A nanobody against an HTH cro/C1-type domain-containing protein

The target was an HTH cro/C1-type domain-containing protein, a member of the helix-turn-helix family. Its site comprised the helix at the start of the chain and a neighbouring patch of loop and helix from farther along.

The target sequence, possibly one domain of the protein, was: MRDWLKEFRYVKGYTHEDIANKCKISRSYYTHIENGTKTPSVEIAKKIGGSLNFDWTIFFGEYCSLKEQKIK

The starting nanobody was: EVQLVESGGGVVQPGGSLRLSCAASGFTISTYNLYWYRQAAGIERELIASILSSGLRAYVKSVKGRFTISRDNSENTMYLQMNSLRAEDTGLYYCATTRPGSPSVLRNGHWGQGTLVTVSS

Modelled complex:
Amino acid sequence: MRDWLKEFRYVKGYTHEDIANKCKISRSYYTHIENGTKTPSVEIAKKIGGSLNFDWTIFFGEYCSLKEQKIK
Amino acid sequence: EVQLVESGGGVVQPGGSLRLSCAASGFTISTYNLYWYRQAAGIERELIASILSSGLRAYVKSVKGRFTISRDNSENTMYLQMNSLRAEDTGLYYCATTRPGSPSVLRNGHWGQGTLVTVSS
């Protein structure tokens, strides 16, 4: 669960469908990204970060998060 | 009872630094998601930084590299170190918290009263 992503979306007042449309991805794909069950490509991460005004590298930039992907 | 008390706000020149504190009582901060929001006059509250119970940190673009969120579990206190302050950083700064996996902090969170930061040339 990417609670930080949920909070960035809520502060903008967007639904999953709203942000998915802005990023030109399916609503279900966005839902999987926010739930933490999928990791977006760099291109999609940039679109999400641009739309929600956060640094997209958080999807990939925590070395602890990358190590934890092997376990989770 | 869950309470959050912010402190450390003040008046500072552009380029200056401030450290905000958010003292928590009634819960253990390491088990919660913790947030800093700010609100400038005439605009909506903006999420600026988060530190999740896992320790994962996230920042809005405009403060990345200048602000650092942290926590001290022994003092049950969250901090926001603000460096290279700009006029646009002026606003009322709130700390907020909610349990991991719960609805948004905007709906079900606990909030402090805010501490004012003024960056003036």
């Amino acid at each position: 669960m990417r609670d930080w992503l949920k909070e960035f979306r809520y502060v903008k007042g967007y639904t999953h469908e709203d942000i998915a449309n802005k990023c030109k991805i399916s609503r279900s794909y966005y839902t999987h990204i926010e739930n933490g069950t999928k990791t977006p490509s760099v291109e999609i991460a940039k679109k999400i970060g641009g739309s929600l005004n956060f640094d997209w590298t958080i999807f990939f930039g925590e070395y602890c998060s990358l190590k934890e992907q092997k376990i989770k | 009872e869950v309470q959050l008390v912010e402190s450390g706000g003040g008046v500072v020149q552009p380029g200056g630094s401030l450290r905000l504190s958010c003292a928590a009582s009634g819960f253990t901060i390491s088990t919660y998601n913790l947030y800093w929001y700010r609100q400038a006059a005439g605009i909506e509250r903006e999420l600026i930084a988060s530190i999740l119970s896992s320790g994962l940190r996230a920042y809005v673009k405009s403060v990345k590299g200048r602000f650092t969120i942290s926590r001290d579990n022994s003092e049950n206190t969250m901090y926001l170190q603000m460096n290279s302050l700009r006029a646009e950083d002026t606003g009322l700064y709130y700390c907020a918290t909610t349990r991991p996996g719960s609805p948004s902090v905007l709906r079900n969170g606990h909030w402090g009263q805010g501490t004012l930061v003024t960056v003036s040339s």

Numbering ran sequentially along each chain, without an antibody scheme. All structures and binding changes came from computation, and none was measured at the bench.

At the outset, the binder's CDR1 and CDR3 faced target D3, K6, E7 and Y10, with CDR3 also reaching V11. CDR2 covered target W4 and I58, while framework residues met target E7, F8, V11 and N53 to D55. Each mutant was made from, and compared with, the best design so far, the incumbent.

1. The binder was changed by L52→G, with no net effect on predicted binding. In CDR2, leucine had rested against target W4, whereas glycine made no lasting contact, and binder A58 picked up target F8. Either the leucine had contributed little or the new contact made up for it. The starting design remained the incumbent.

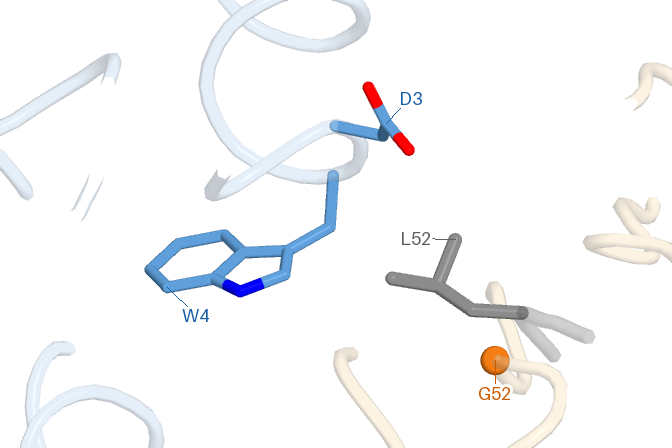
L52→G is shown beside target D3 and W4, with the old side chain gray, the new residue orange and the target's residues blue. Throughout, dashed lines are the polar contacts of just the one model drawn; only those that persist from model to model count as bonds in the text.

2. As for L52→M, this mutant was predicted to bind more tightly. Methionine lay against target W4 just as leucine had, so the contacts alone did not explain the gain. Its flexible, unbranched chain may have fitted the indole ring better. The mutation was carried forward in the new incumbent.

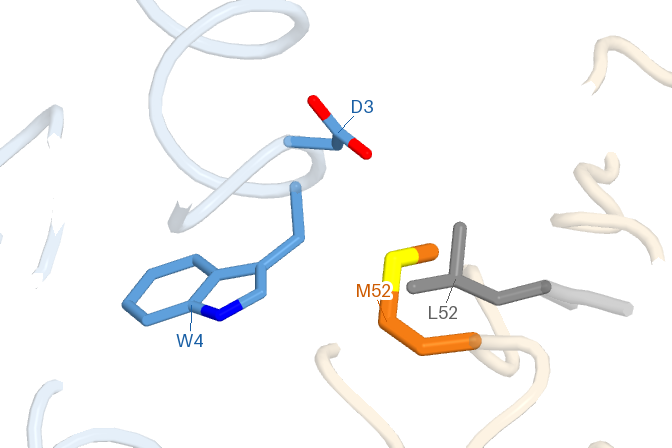
L52→M is shown with target D3 and W4.

3. The S104→I mutant was modelled as associating far less readily than the incumbent. This CDR3 serine had hydrogen-bonded to target E7 and touched target Y10. Isoleucine leaned on E7 but bonded to it only through the backbone. Binder P103 now met Y10, while binder S102 lost target K6 and binder L106 lost target V11, suggesting that the bulky replacement had unsettled the loop.

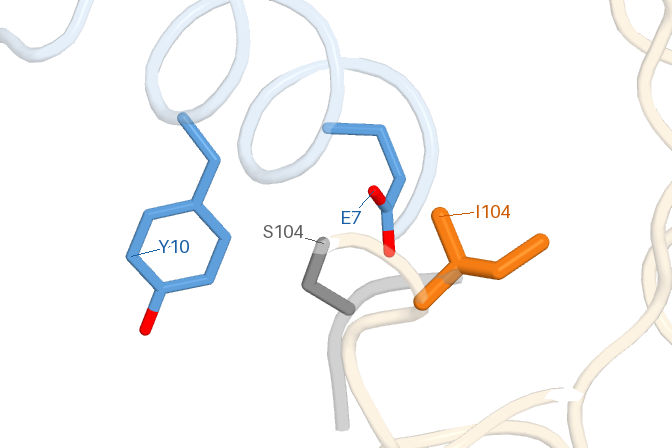
S104→I is shown with target E7 and Y10.

4. Computationally, the binder carrying V105→K bound less favorably than the incumbent. In CDR3, valine had sat against target E7 and made a backbone hydrogen bond to it. Lysine might have paired with that acid, yet it held no stable target contact, and the bond from binder S102 to target K6 also disappeared. A nearby opposite charge did not guarantee a salt bridge.

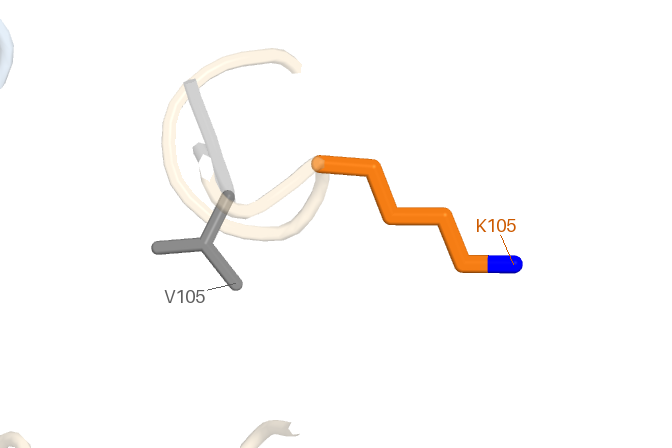
V105→K is shown with the old binder laid onto the new pose and no target residue near enough to draw.

5. Given S104→G, predicted binding dropped. Without the serine's hydroxyl, this CDR3 position lost its hydrogen bond to target E7 and only grazed target K6, E7 and Y10. Binder P103 gained a backbone bond to Y10, but binder L106 left both target Y10 and V11. Smallness alone seemed insufficient, perhaps because glycine loosened the loop.

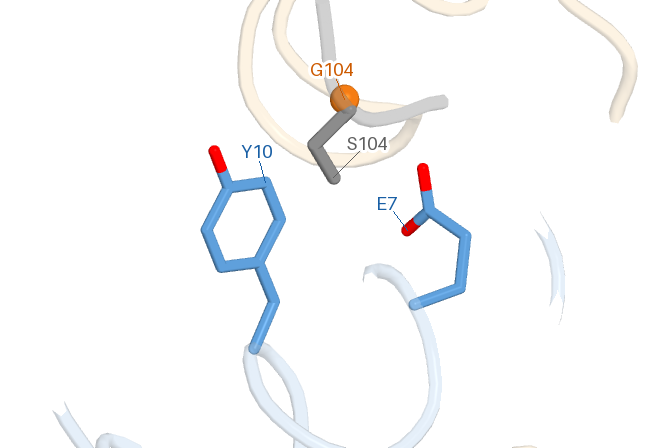
S104→G is shown with target E7 and Y10.

6. For this binder, S102→Y greatly hindered predicted binding. The CDR3 backbone kept its hydrogen bond to target K6, and binder M52 even gained contact with target D3, so the contacts offered no clear cause. Possibly an aromatic ring was hard to accommodate in this part of the loop.

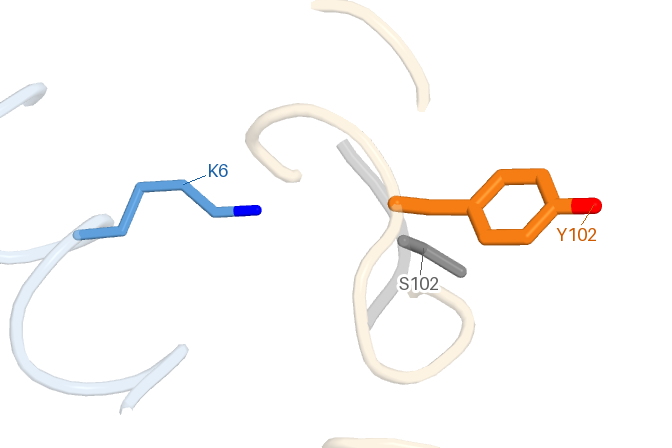
S102→Y is shown with target K6.

7. The mutation L106→I was made, and predicted binding was impaired. At this CDR3 position, both leucine and isoleucine nestled against target Y10 and V11. With the partners unchanged and the side chains equal in size, the difference may have lain in shape, since isoleucine branches closer to the backbone.

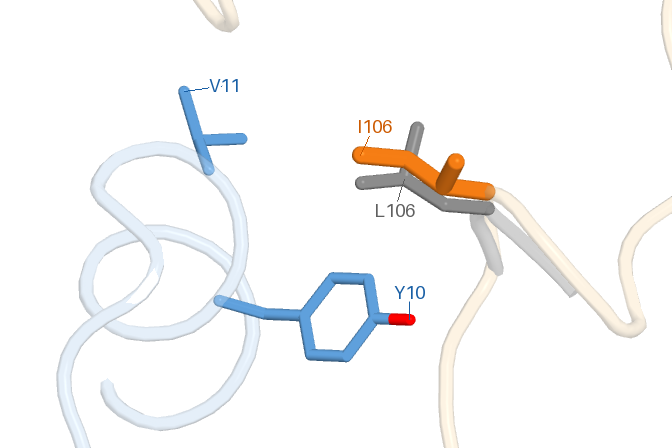
L106→I is shown with target Y10 and V11.

8. With N33→H, the nanobody was expected to bind more loosely. In CDR1, histidine preserved asparagine's hydrogen bond to target D3 and added close contact with it. Farther away, binder A58 and V60 gave up target W4 and N53, respectively, for target F8. The ring may have kept its local bond at the price of shifting the wider interface.

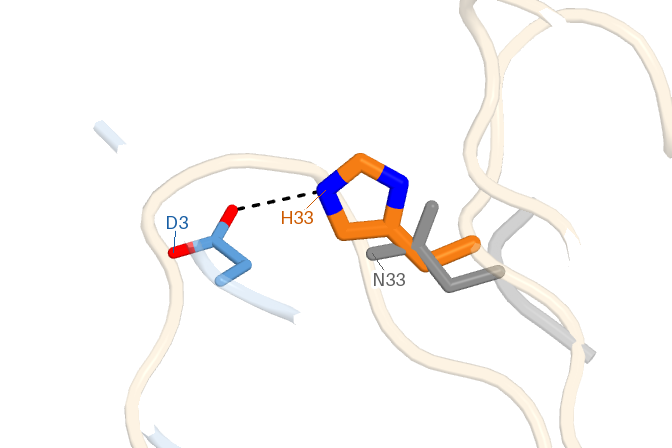
N33→H is shown with target D3.

9. The A58→F mutant was predicted to associate far less readily than the incumbent. This CDR2 alanine had been tucked against target W4 and I58. With phenylalanine, the complex could not be placed reliably, so no new contacts could be read. A plausible inference was that the ring was too large for the space.

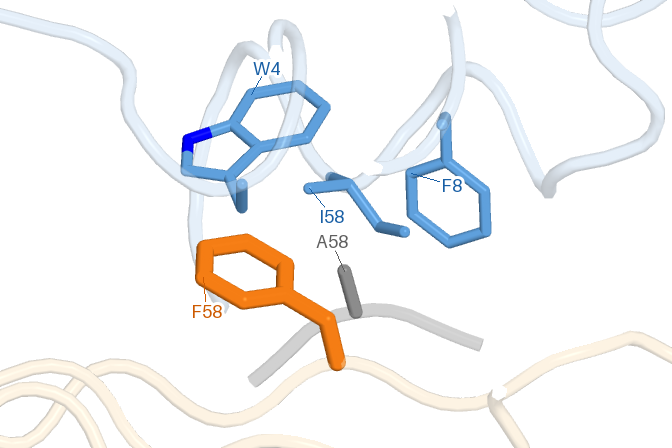
A58→F is shown with target W4, F8 and I58.

10. In the calculations, the binder carrying Y59→H bound much less favorably. In the incumbent, this CDR2 tyrosine had shared a backbone-to-backbone hydrogen bond with target D55. Histidine merely brushed target F8, F54 and D55, and binder A58 lost target W4. The tyrosine side chain may have helped position this stretch of the binder.

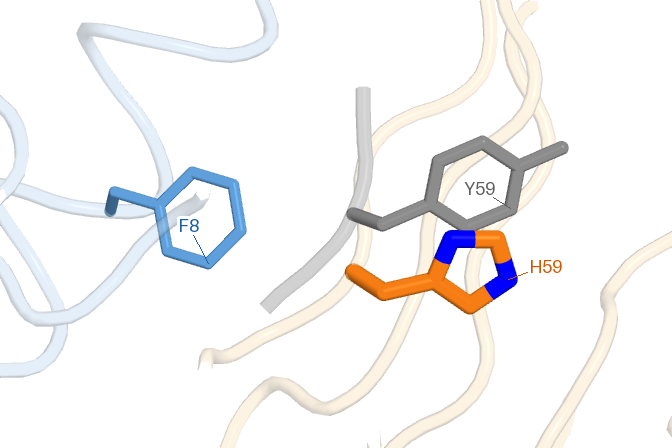
Y59→H is shown with target F8.

11. Predicted binding fell with S104→P. Proline touched target K6 and Y10, but with neither a hydroxyl nor a backbone NH, it could not replace the serine's hydrogen bond to target E7. Framework Y37 of the binder bonded to E7 instead, while binder A58 lost target W4. The new contacts apparently did not cover the losses.

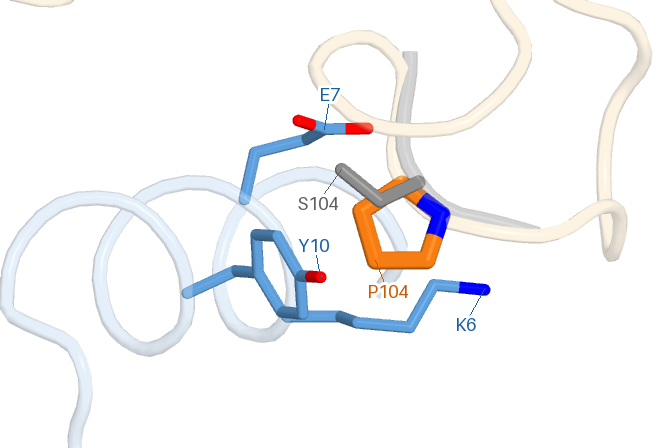
S104→P is shown with target K6, E7 and Y10.

12. V105→A was neutral for predicted binding, and the incumbent stayed. Alanine gave up valine's packing against target E7 but, unlike lysine, retained the backbone hydrogen bond, suggesting that this bond mattered more. Binder S104 lost its bond to E7 and binder L106 lost target Y10. New hydrogen bonds from binder Y37 to E7 and from binder G101 to target K6 may have compensated.

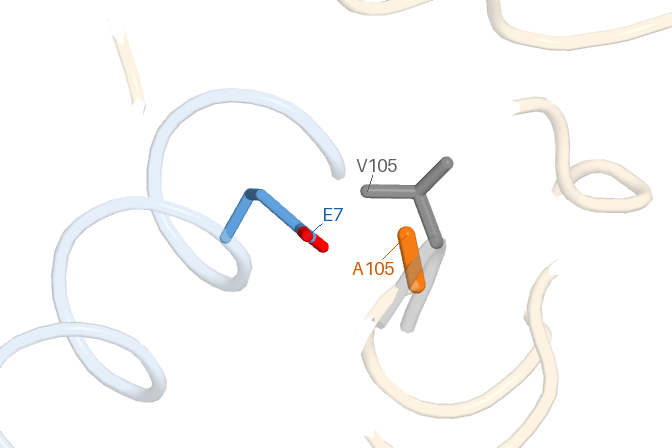
V105→A is shown with target E7.

13. The binder was altered by L106→N, and a large predicted impairment followed. Leucine had spanned target Y10 and V11, whereas asparagine reached only Y10, and binder S104 lost its hydrogen bond to target E7. A polar amide was probably a poor match for this hydrophobic patch, despite contacts gained elsewhere.

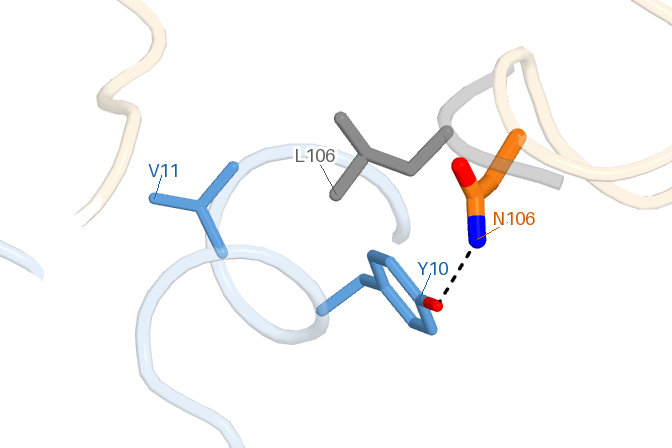
L106→N is shown with target Y10 and V11.

14. As for A58→V, the mutant was predicted to bind far more tightly. Valine kept alanine's contacts with target W4 and I58 and added target F8, which binder V60 now also touched. It seemed to fill a hydrophobic space too small for phenylalanine. The backbone bond from binder Y59 to target D55 disappeared, so that bond was evidently dispensable here. This mutant became the incumbent, carrying L52→M/A58→V.

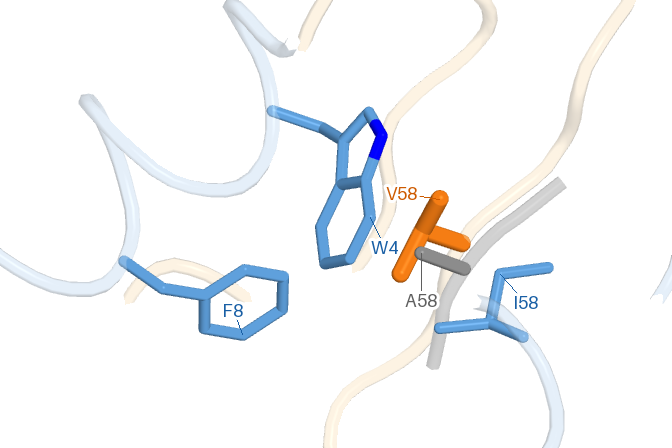
A58→V is shown with target W4, F8 and I58.

15. The S104→M mutant was modelled as associating far less readily than the new incumbent. Methionine stayed against target Y10 but bonded to target E7 only through its backbone. As with isoleucine, binder S102 lost target K6 and binder L106 lost target V11, again suggesting that bulk here disturbed the neighbouring CDR3 residues.

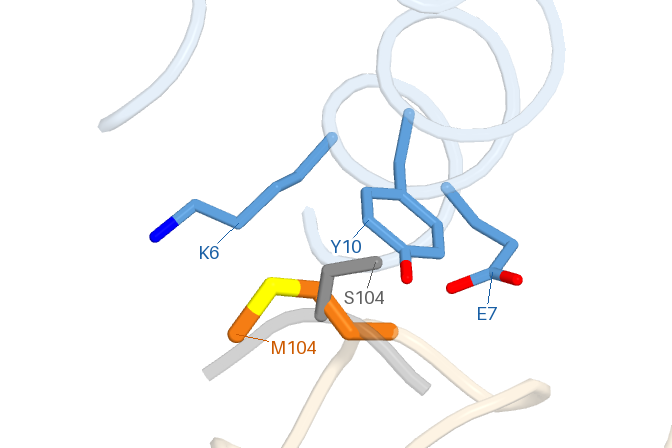
S104→M is shown with target K6, E7 and Y10.

16. Computationally, the binder carrying S102→L bound far less favorably. Like serine and tyrosine, leucine made the backbone hydrogen bond to target K6. Binder V60 lost target F8 and binder Y37 gained a bond to target E7, which hardly explained so large an effect. Together with the tyrosine result, it suggested a need for a small residue here.

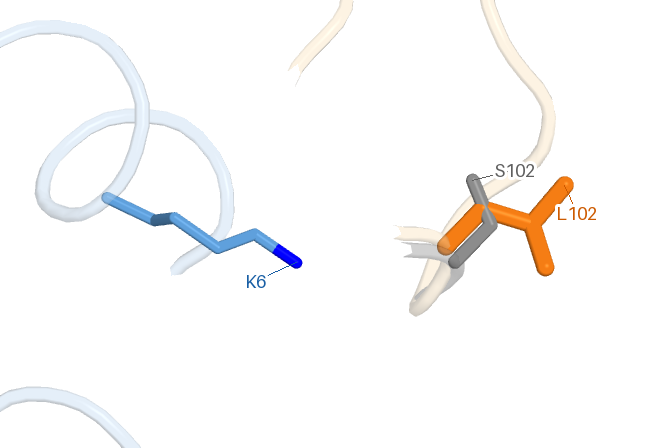
S102→L is shown with target K6.

17. Given M52→L, predicted binding dropped sharply. This restored the original CDR2 leucine while keeping binder V58. Both methionine and leucine touched target W4, so the contacts again left the difference unexplained. The reversal did show that methionine still mattered to the prediction once the valine was present.

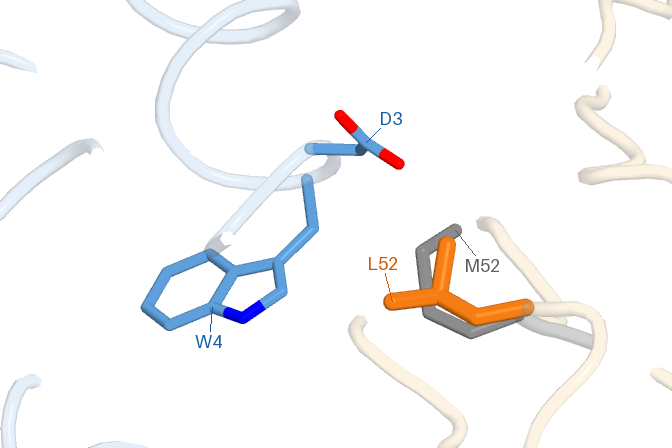
M52→L is shown with target D3 and W4.

The best design overall was mutant 14, carrying L52→M/A58→V. It had a confidently modelled interface and was predicted to bind far better than the starting nanobody.

Its sequence was: EVQLVESGGGVVQPGGSLRLSCAASGFTISTYNLYWYRQAAGIERELIASIMSSGLRVYVKSVKGRFTISRDNSENTMYLQMNSLRAEDTGLYYCATTRPGSPSVLRNGHWGQGTLVTVSS

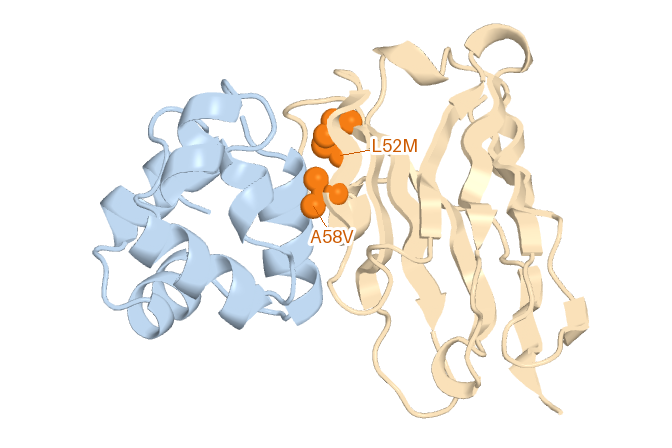
The whole final complex is shown with the target pale blue, the binder pale orange and the side chains of L52→M/A58→V as orange spheres.

So what did this target want from a binder? The predictions favored well-fitted hydrophobic side chains in CDR2: methionine at binder position 52 against target W4, and valine at binder position 58 against target W4, F8 and I58. In CDR3, they favored small, polar serines at 102 and 104, facing target K6 and E7, a backbone bond to E7 from valine or alanine at 105, and leucine at 106 across target Y10 and V11. Binder N33, bonded to target D3, and binder Y59 were each preferred to histidine. The backbone bond from binder K61 to target N53 and the salt bridge from binder K64 to target D55 remained in the final interface, although neither position was mutated.

The predictions argued against phenylalanine at binder position 58, bulk at 102 or 104, glycine or proline at 104, lysine at 105, and isoleucine or asparagine at 106. Overall, they favored keeping CDR3 as it was and making modest changes of hydrophobic shape around target W4 and F8.